# Minibinder mutations against a DUF2190 family protein

The target is a DUF2190 family protein from Aquitalea.

Target sequence: MAQTSKDRNTPMMDGKLLRLPMAAGVTIPAGTIVMVSNGDGMAYGVANSSMVAVGRAEESKQNSGAAGSEFVLVRRGKAFKWDNSPNDPITATALCRPCYVQDNQTVRLGSLNGQLPLAGTIIQIDPDGVWVQM

Starting binder sequence: SAGEVAAGMLEAEAEASAQTVRYYDLMKAAKKAGDAKGEAENERAFNMYQRYNKSYFRFYQRFVKGSPEQQARIKREFERAMERNKREEQ

Computed backbone of the complex, before any changes:
Amino acid sequence: MAQTSKDRNTPMMDGKLLRLPMAAGVTIPAGTIVMVSNGDGMAYGVANSSMVAVGRAEESKQNSGAAGSEFVLVRRGKAFKWDNSPNDPITATALCRPCYVQDNQTVRLGSLNGQLPLAGTIIQIDPDGVWVQM
Amino acid sequence: SAGEVAAGMLEAEAEASAQTVRYYDLMKAAKKAGDAKGEAENERAFNMYQRYNKSYFRFYQRFVKGSPEQQARIKREFERAMERNKREEQ
């Protein structure tokens, strides 16, 4: 493919609600943070290196088969309220900065030197949670 | 079933990850407090759980890509590794 100097009729889609193929053996509870691994492009319910959070699970789903045998519905392009890590809490000085996934319902300020997945952008901090744009 | 084994490996990975985070935070707190002995002790635990975390995820990756024969072998290897690691945690 090459650089073009001609107008392009580019298709579009909403991009806010995705059906993502699940890795083998994965269970994703509704309402939890969904990760995608750079290694296989599959959805996971656990946080690990080389993953990024992509949104909130809109349904409870389990894949007991091979990778890609089941799909999970994931909402993105919204801010969701996650638990704030008690040991690396997000505070007002981090507003509009990135935060990281500690577990499937908790975000934190530090990435453990890049080990934890990027969750999104901090847009509001409440006493009982953190609103994260995903 | 193969699905249940894979799920168990991911559960072990998640538990090791939680301990990695815990000891990372304890290690940093000890360093900030000037507690060199505490820092070293927490660093050893952090490194140990980080090693478990990486090992368990690698077992998962090998398992899900393996043939049924390979899966049986990898499952046995994983079980032995977990038993050894549980003893080391003591």

All structures and binding effects here are predicted by computer rather than measured in a laboratory.

## Leu10Met and Tyr60Met

Problem: How does the starting binder fare with Leu10Met in helix 1 and Tyr60Met in helix 2?

Solution: Computed binding goes down sharply. Originally, Leu10 rests on target Val26, while Tyr60 meets target Tyr44 and hydrogen-bonds to the Ala24 backbone. The mutant cannot be placed reliably. Methionine lacks tyrosine's ring and hydroxyl, but either mutation could be responsible.

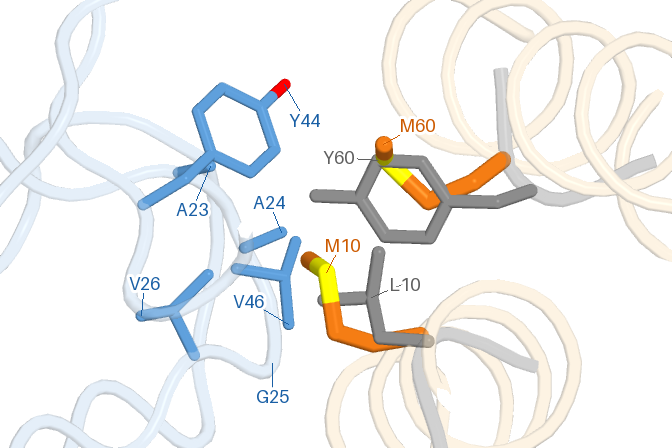
Leu10Met and Tyr60Met, old side chains gray and new ones orange, with target Ala24, Val26 and Tyr44 in blue. These views use one predicted model apiece and draw its polar contacts as dashes; the discussion ignores those that don't recur across predictions.

## Tyr24Trp and Asp25Val

Problem: What do Tyr24Trp and Asp25Val do in helix 1?

Solution: This mutant comes out far behind in the prediction, with no dependable bound structure. In the parent sequence, Tyr24 contacts target Leu112 and Asp25 forms a salt bridge with target Arg108. Valine cannot pair charges, though tryptophan's bulk may also matter.

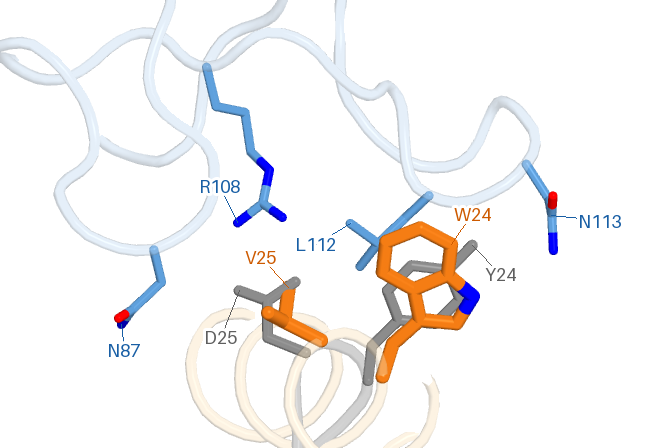
Tyr24Trp and Asp25Val overlaid on the parent pose, near target Arg108 and Leu112.

## Val21Asp

Problem: How does Val21Asp in helix 1 compare?

Solution: It is predicted to bind much more weakly. Val21 nestles against target Gln102 and Leu112. The mutant's placement is uncertain, but burying a charge beside leucine is probably costly.

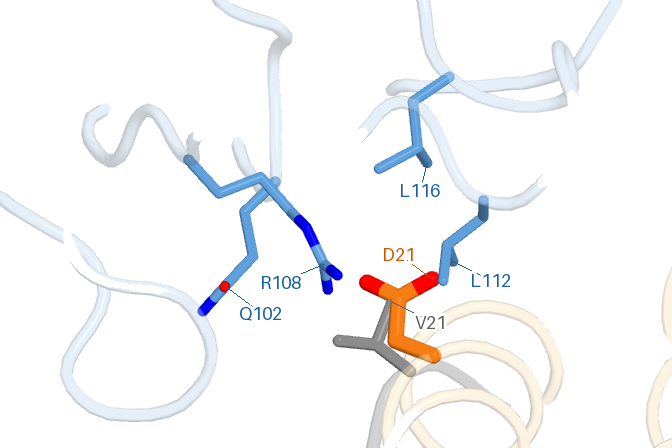
Val21Asp with target Gln102, Leu112 and Leu116.

## Ala7Leu and Tyr24Phe

Problem: What follows from Ala7Leu with Tyr24Phe, both in helix 1?

Solution: Computed binding drops steeply, leaving the new contacts unknown. Ala7 grazes target Gly25, and Tyr24 lies against target Leu112. Added bulk at 7 or the missing hydroxyl at 24 could be the cause.

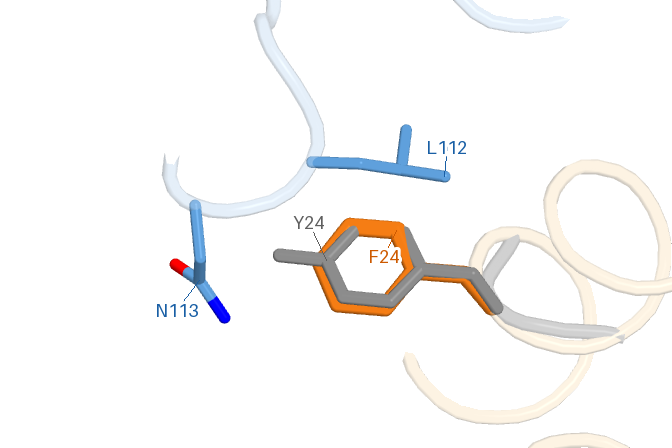
Tyr24Phe overlaid on the parent pose, near target Leu112 and Asn113.

## Ala7Tyr and Thr20Gln

Problem: Where do Ala7Tyr and Thr20Gln in helix 1 leave the binder?

Solution: It falls far behind in the prediction, with no clear docking position. Ala7 skims target Gly25, as Thr20 does target Leu112 and Gln115. Either spot may lack room for a larger residue.

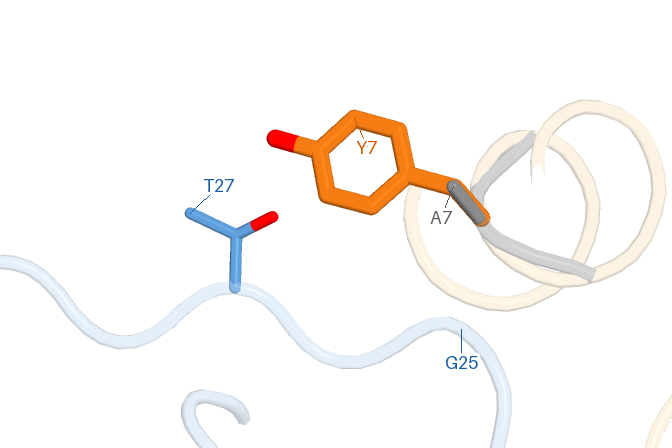
Ala7Tyr overlaid on the parent pose, near target Gly25 and Thr27.

## Leu10Asn

Problem: What is the effect of Leu10Asn?

Solution: Much weaker binding is predicted, and no convincing complex emerges. Leu10 makes a hydrophobic contact with target Val26, for which the similarly sized but polar asparagine seems a poor partner.

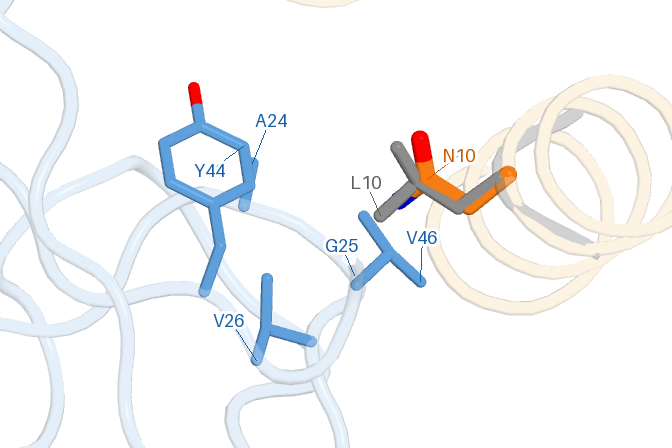
Leu10Asn overlaid on the parent pose, near target Val26 and Val46.

## Ala14Gly and Phe57Leu

Problem: How do Ala14Gly in helix 1 and Phe57Leu in helix 2 fare?

Solution: Computed binding goes down. Gly14 loses alanine's faint contact with target Val46. Phe57 covers target Tyr44, Asn48 and Met51, whereas Leu57 only brushes Asn48. Lost packing is a plausible cause, and glycine may also loosen the helix.

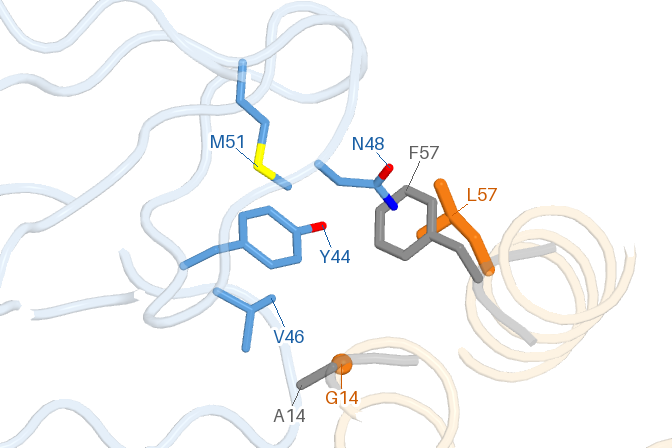
Phe57Leu and Ala14Gly with target Tyr44, Val46, Asn48 and Met51.

## Asp25Phe

Problem: What happens with Asp25Phe alone?

Solution: The prediction puts it far behind the parent sequence, with its pose unresolved. Asp25 pairs with target Arg108, so exchanging its charge for a bulky ring probably sacrifices an important anchor.

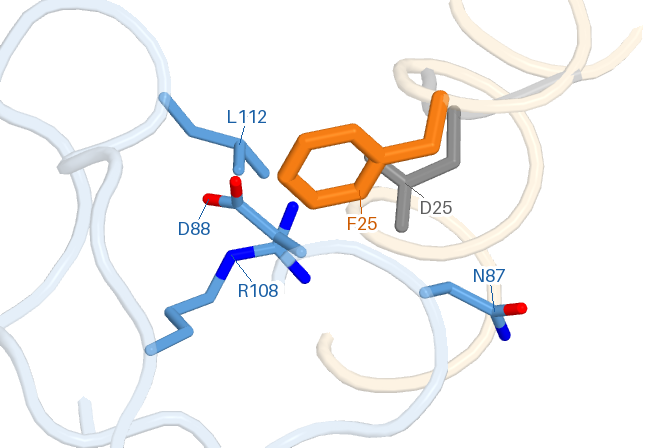
Asp25Phe overlaid on the parent pose, near target Asn87 and Arg108.

## Ala14Ile

Problem: Which way does Ala14Ile move computed binding?

Solution: It goes far down. Ala14 lightly touches target Val46. Branched isoleucine might crowd that spot, although no trustworthy mutant structure is available to show it.

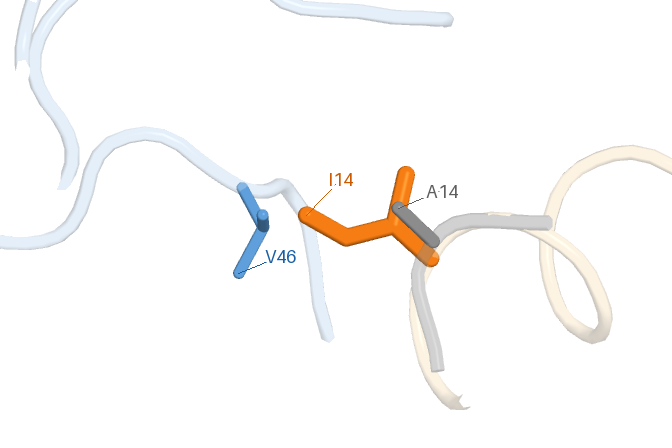
Ala14Ile overlaid on the parent pose, near target Val46.

## Tyr60Val and Val64Lys

Problem: What do Tyr60Val and Val64Lys do in helix 2?

Solution: The mutant is predicted to bind far more weakly, in no definite orientation. Both original residues contact target Ala24. A valine side chain cannot supply Tyr60's hydrogen bond, and lysine brings charge to a nonpolar contact; either could hurt.

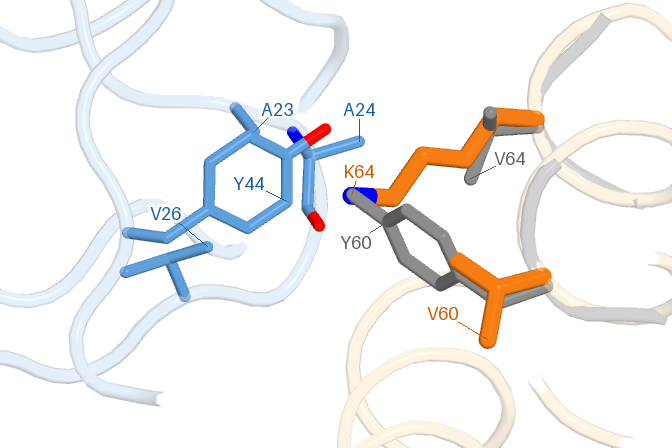
Val64Lys and Tyr60Val overlaid on the parent pose, near target Ala24 and Tyr44.

## Gln50Ala

Problem: How does Gln50Ala in helix 2 compare?

Solution: It comes out ahead in the prediction and becomes the parent sequence. Gln50 hydrogen-bonds to target Gln115, which Ala50 scarcely reaches. These contacts do not explain the gain; alanine's preference for helices may contribute.

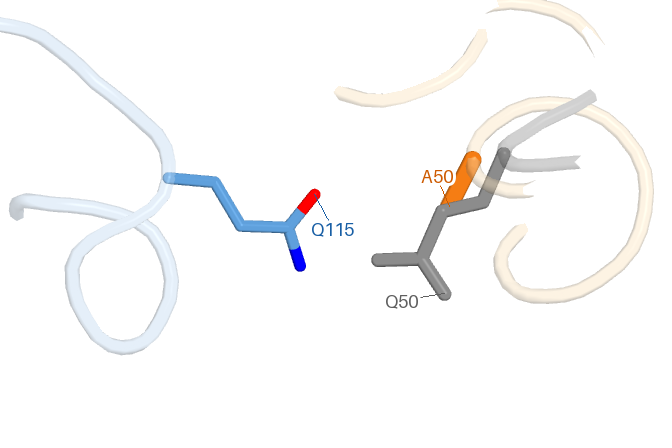
Gln50Ala with target Gln115.

## Asp25Ser and Tyr60Val

Problem: What follows from Asp25Ser with Tyr60Val?

Solution: Computed binding plunges, and the bound arrangement is unclear. In the parent sequence, Asp25 engages target Asn87 and Arg108, and Tyr60 engages target Ala24 and Tyr44. The mutations remove a charge and a ring, and their effects cannot be separated.

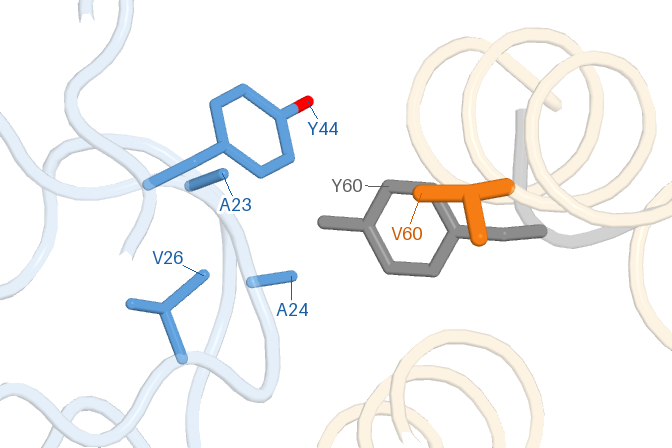
Tyr60Val with target Ala24 and Tyr44.

## Val21Ala and Tyr24Phe

Problem: How does Val21Ala fare alongside Tyr24Phe?

Solution: Predicted binding is much weaker. Both positions still touch target Leu112, but Ala21 loses valine's contacts with target Gln102 and Leu116. That suggests alanine is too small, though Tyr24Phe may share the blame.

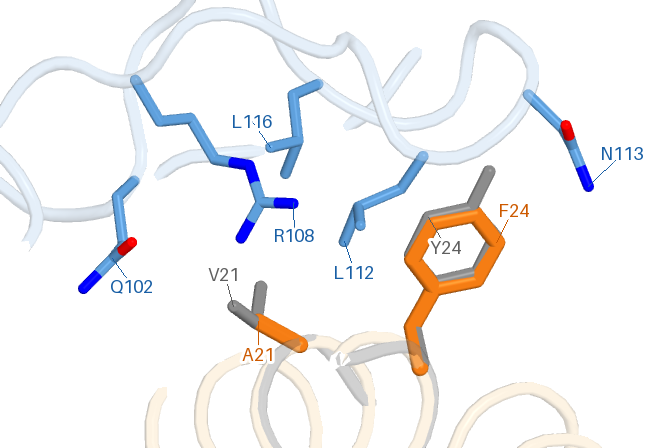
Val21Ala and Tyr24Phe with target Gln102, Leu112 and Leu116.

## Glu13Met and Phe57Trp

Problem: What happens with Glu13Met in helix 1 and Phe57Trp in helix 2?

Solution: Computed binding goes up, and both mutations enter the parent sequence. Met13 keeps glutamate's contact with target Val46 and trades a hydrogen bond to target Asn48 for packing. Trp57 retains phenylalanine's partners, reaches target Ser37 and hydrogen-bonds to target Ser50. Broader packing from either mutation may help.

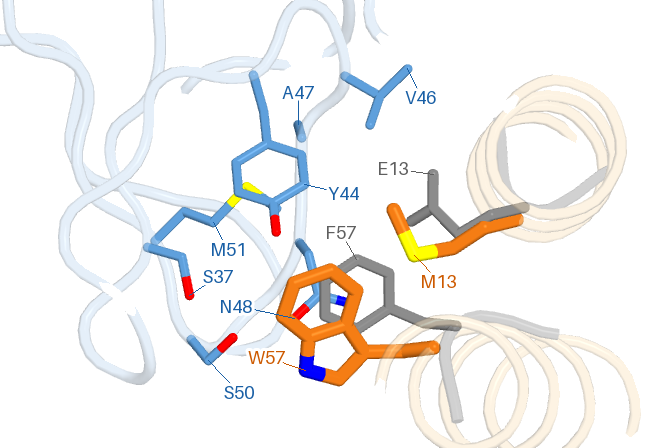
Phe57Trp and Glu13Met with target Tyr44, Val46, Asn48 and Ser50.

## Met13Arg and Tyr24Lys

Problem: Where do Met13Arg and Tyr24Lys leave the binder?

Solution: It lands far behind in the prediction. Arg13 hydrogen-bonds to target Asn48 but loses target Val46, while Lys24 still meets target Leu112. Elsewhere, Val21 parts from target Gln102 and Leu116, and Trp57 from target Asn48. One or both positive charges may unsettle the wider interface.

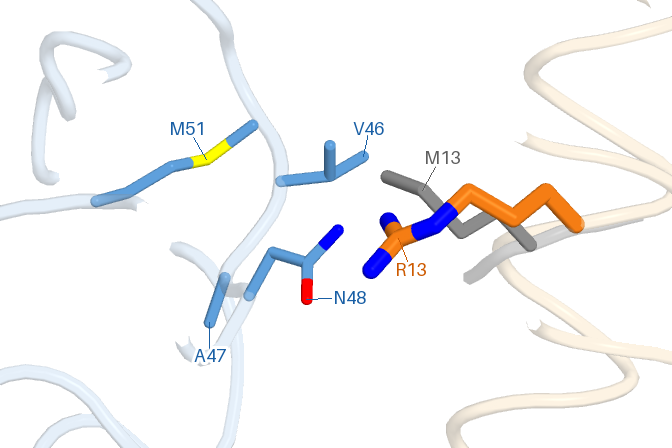
Met13Arg with target Val46 and Asn48.

## Trp57Phe and Tyr60His

Problem: What is the effect of Trp57Phe with Tyr60His?

Solution: The mutant is predicted to bind more tightly and becomes the parent sequence. Phe57 gives up target Ser37 and Ser50. His60 packs less on target Ala24 but keeps that backbone hydrogen bond and the contact with target Tyr44. Meanwhile, binder Ala6 gains target Ala24, and Leu10 gains target Gly25 and Val46. Smaller rings may let helix 1 settle closer, though neither mutation is tested alone.

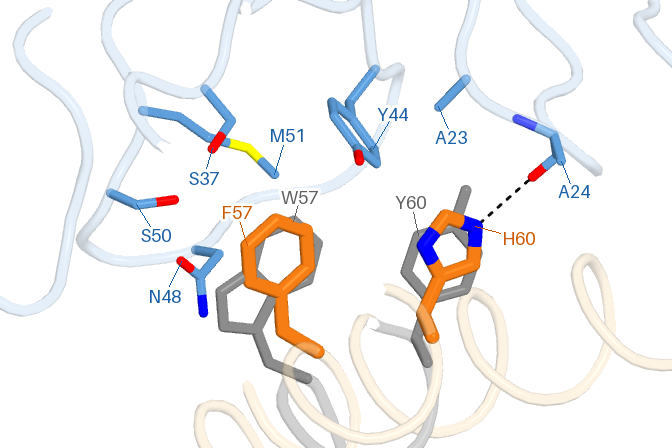
Trp57Phe and Tyr60His with target Ala24, Tyr44, Asn48 and Met51.

## Asn53Tyr

Problem: Which way does Asn53Tyr in helix 2 move computed binding?

Solution: It goes down, so Asn53 stays. Asparagine hydrogen-bonds to target Asn48 and the Ala47 backbone. Tyrosine instead leans on Asn48 and bonds to target Gln115. Binder Leu10 also loses target Gly25 and Val46, and Thr20 loses target Gln115, suggesting that the ring shifts the binder.

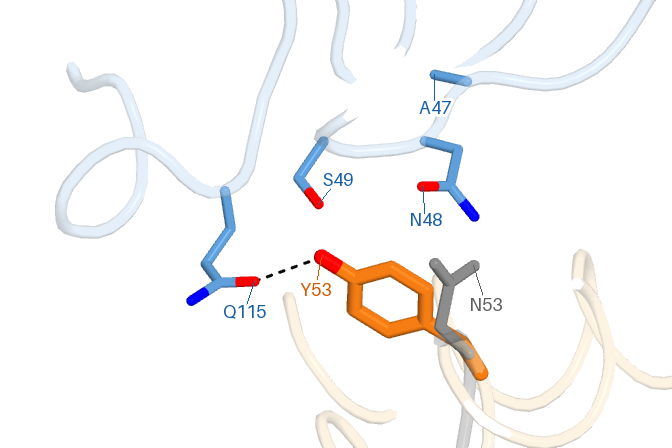
Asn53Tyr with target Ala47, Asn48 and Gln115.

## What this target wants from a binder

The best design carries Glu13Met, Gln50Ala and Tyr60His. It comes out far ahead of the start in the prediction, with a confidently modelled interface.

Final sequence: SAGEVAAGMLEAMAEASAQTVRYYDLMKAAKKAGDAKGEAENERAFNMYARYNKSYFRFHQRFVKGSPEQQARIKREFERAMERNKREEQ

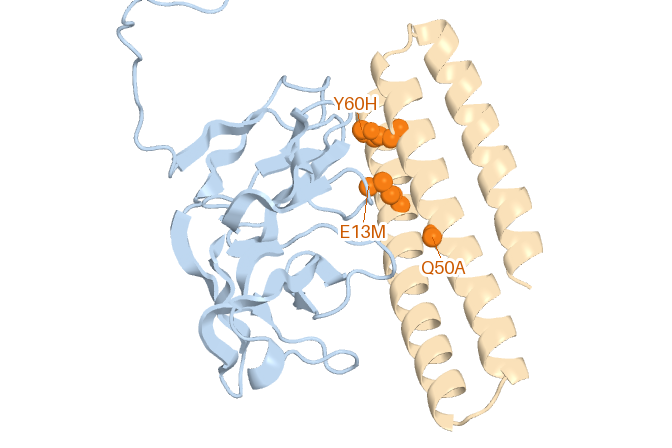
The final complex, target pale blue and binder pale orange, with side chains that differ from the start as orange spheres.

On helix 1, the predictions favor hydrophobic Leu10 against target Val26, Val21 against target Leu112 and Leu116, acidic Asp25 opposite target Arg108, and small Ala14 beside target Val46. Small Ala7, nonpolar Met13 and aromatic Tyr24 also appear suitable, although that evidence comes from paired mutations.

On helix 2, they favor alanine over glutamine at 50 and a compact hydrogen-bonding Asn53. Paired mutations suggest an aromatic ring at 57 over target Tyr44 and Met51, a ring at 60 that can bond to the target's Ala24 backbone, and nonpolar Val64 nearby.

The predictions argue against polarity at 10, negative charge at 21, bulk at 14 or 53, and loss of the acid at 25.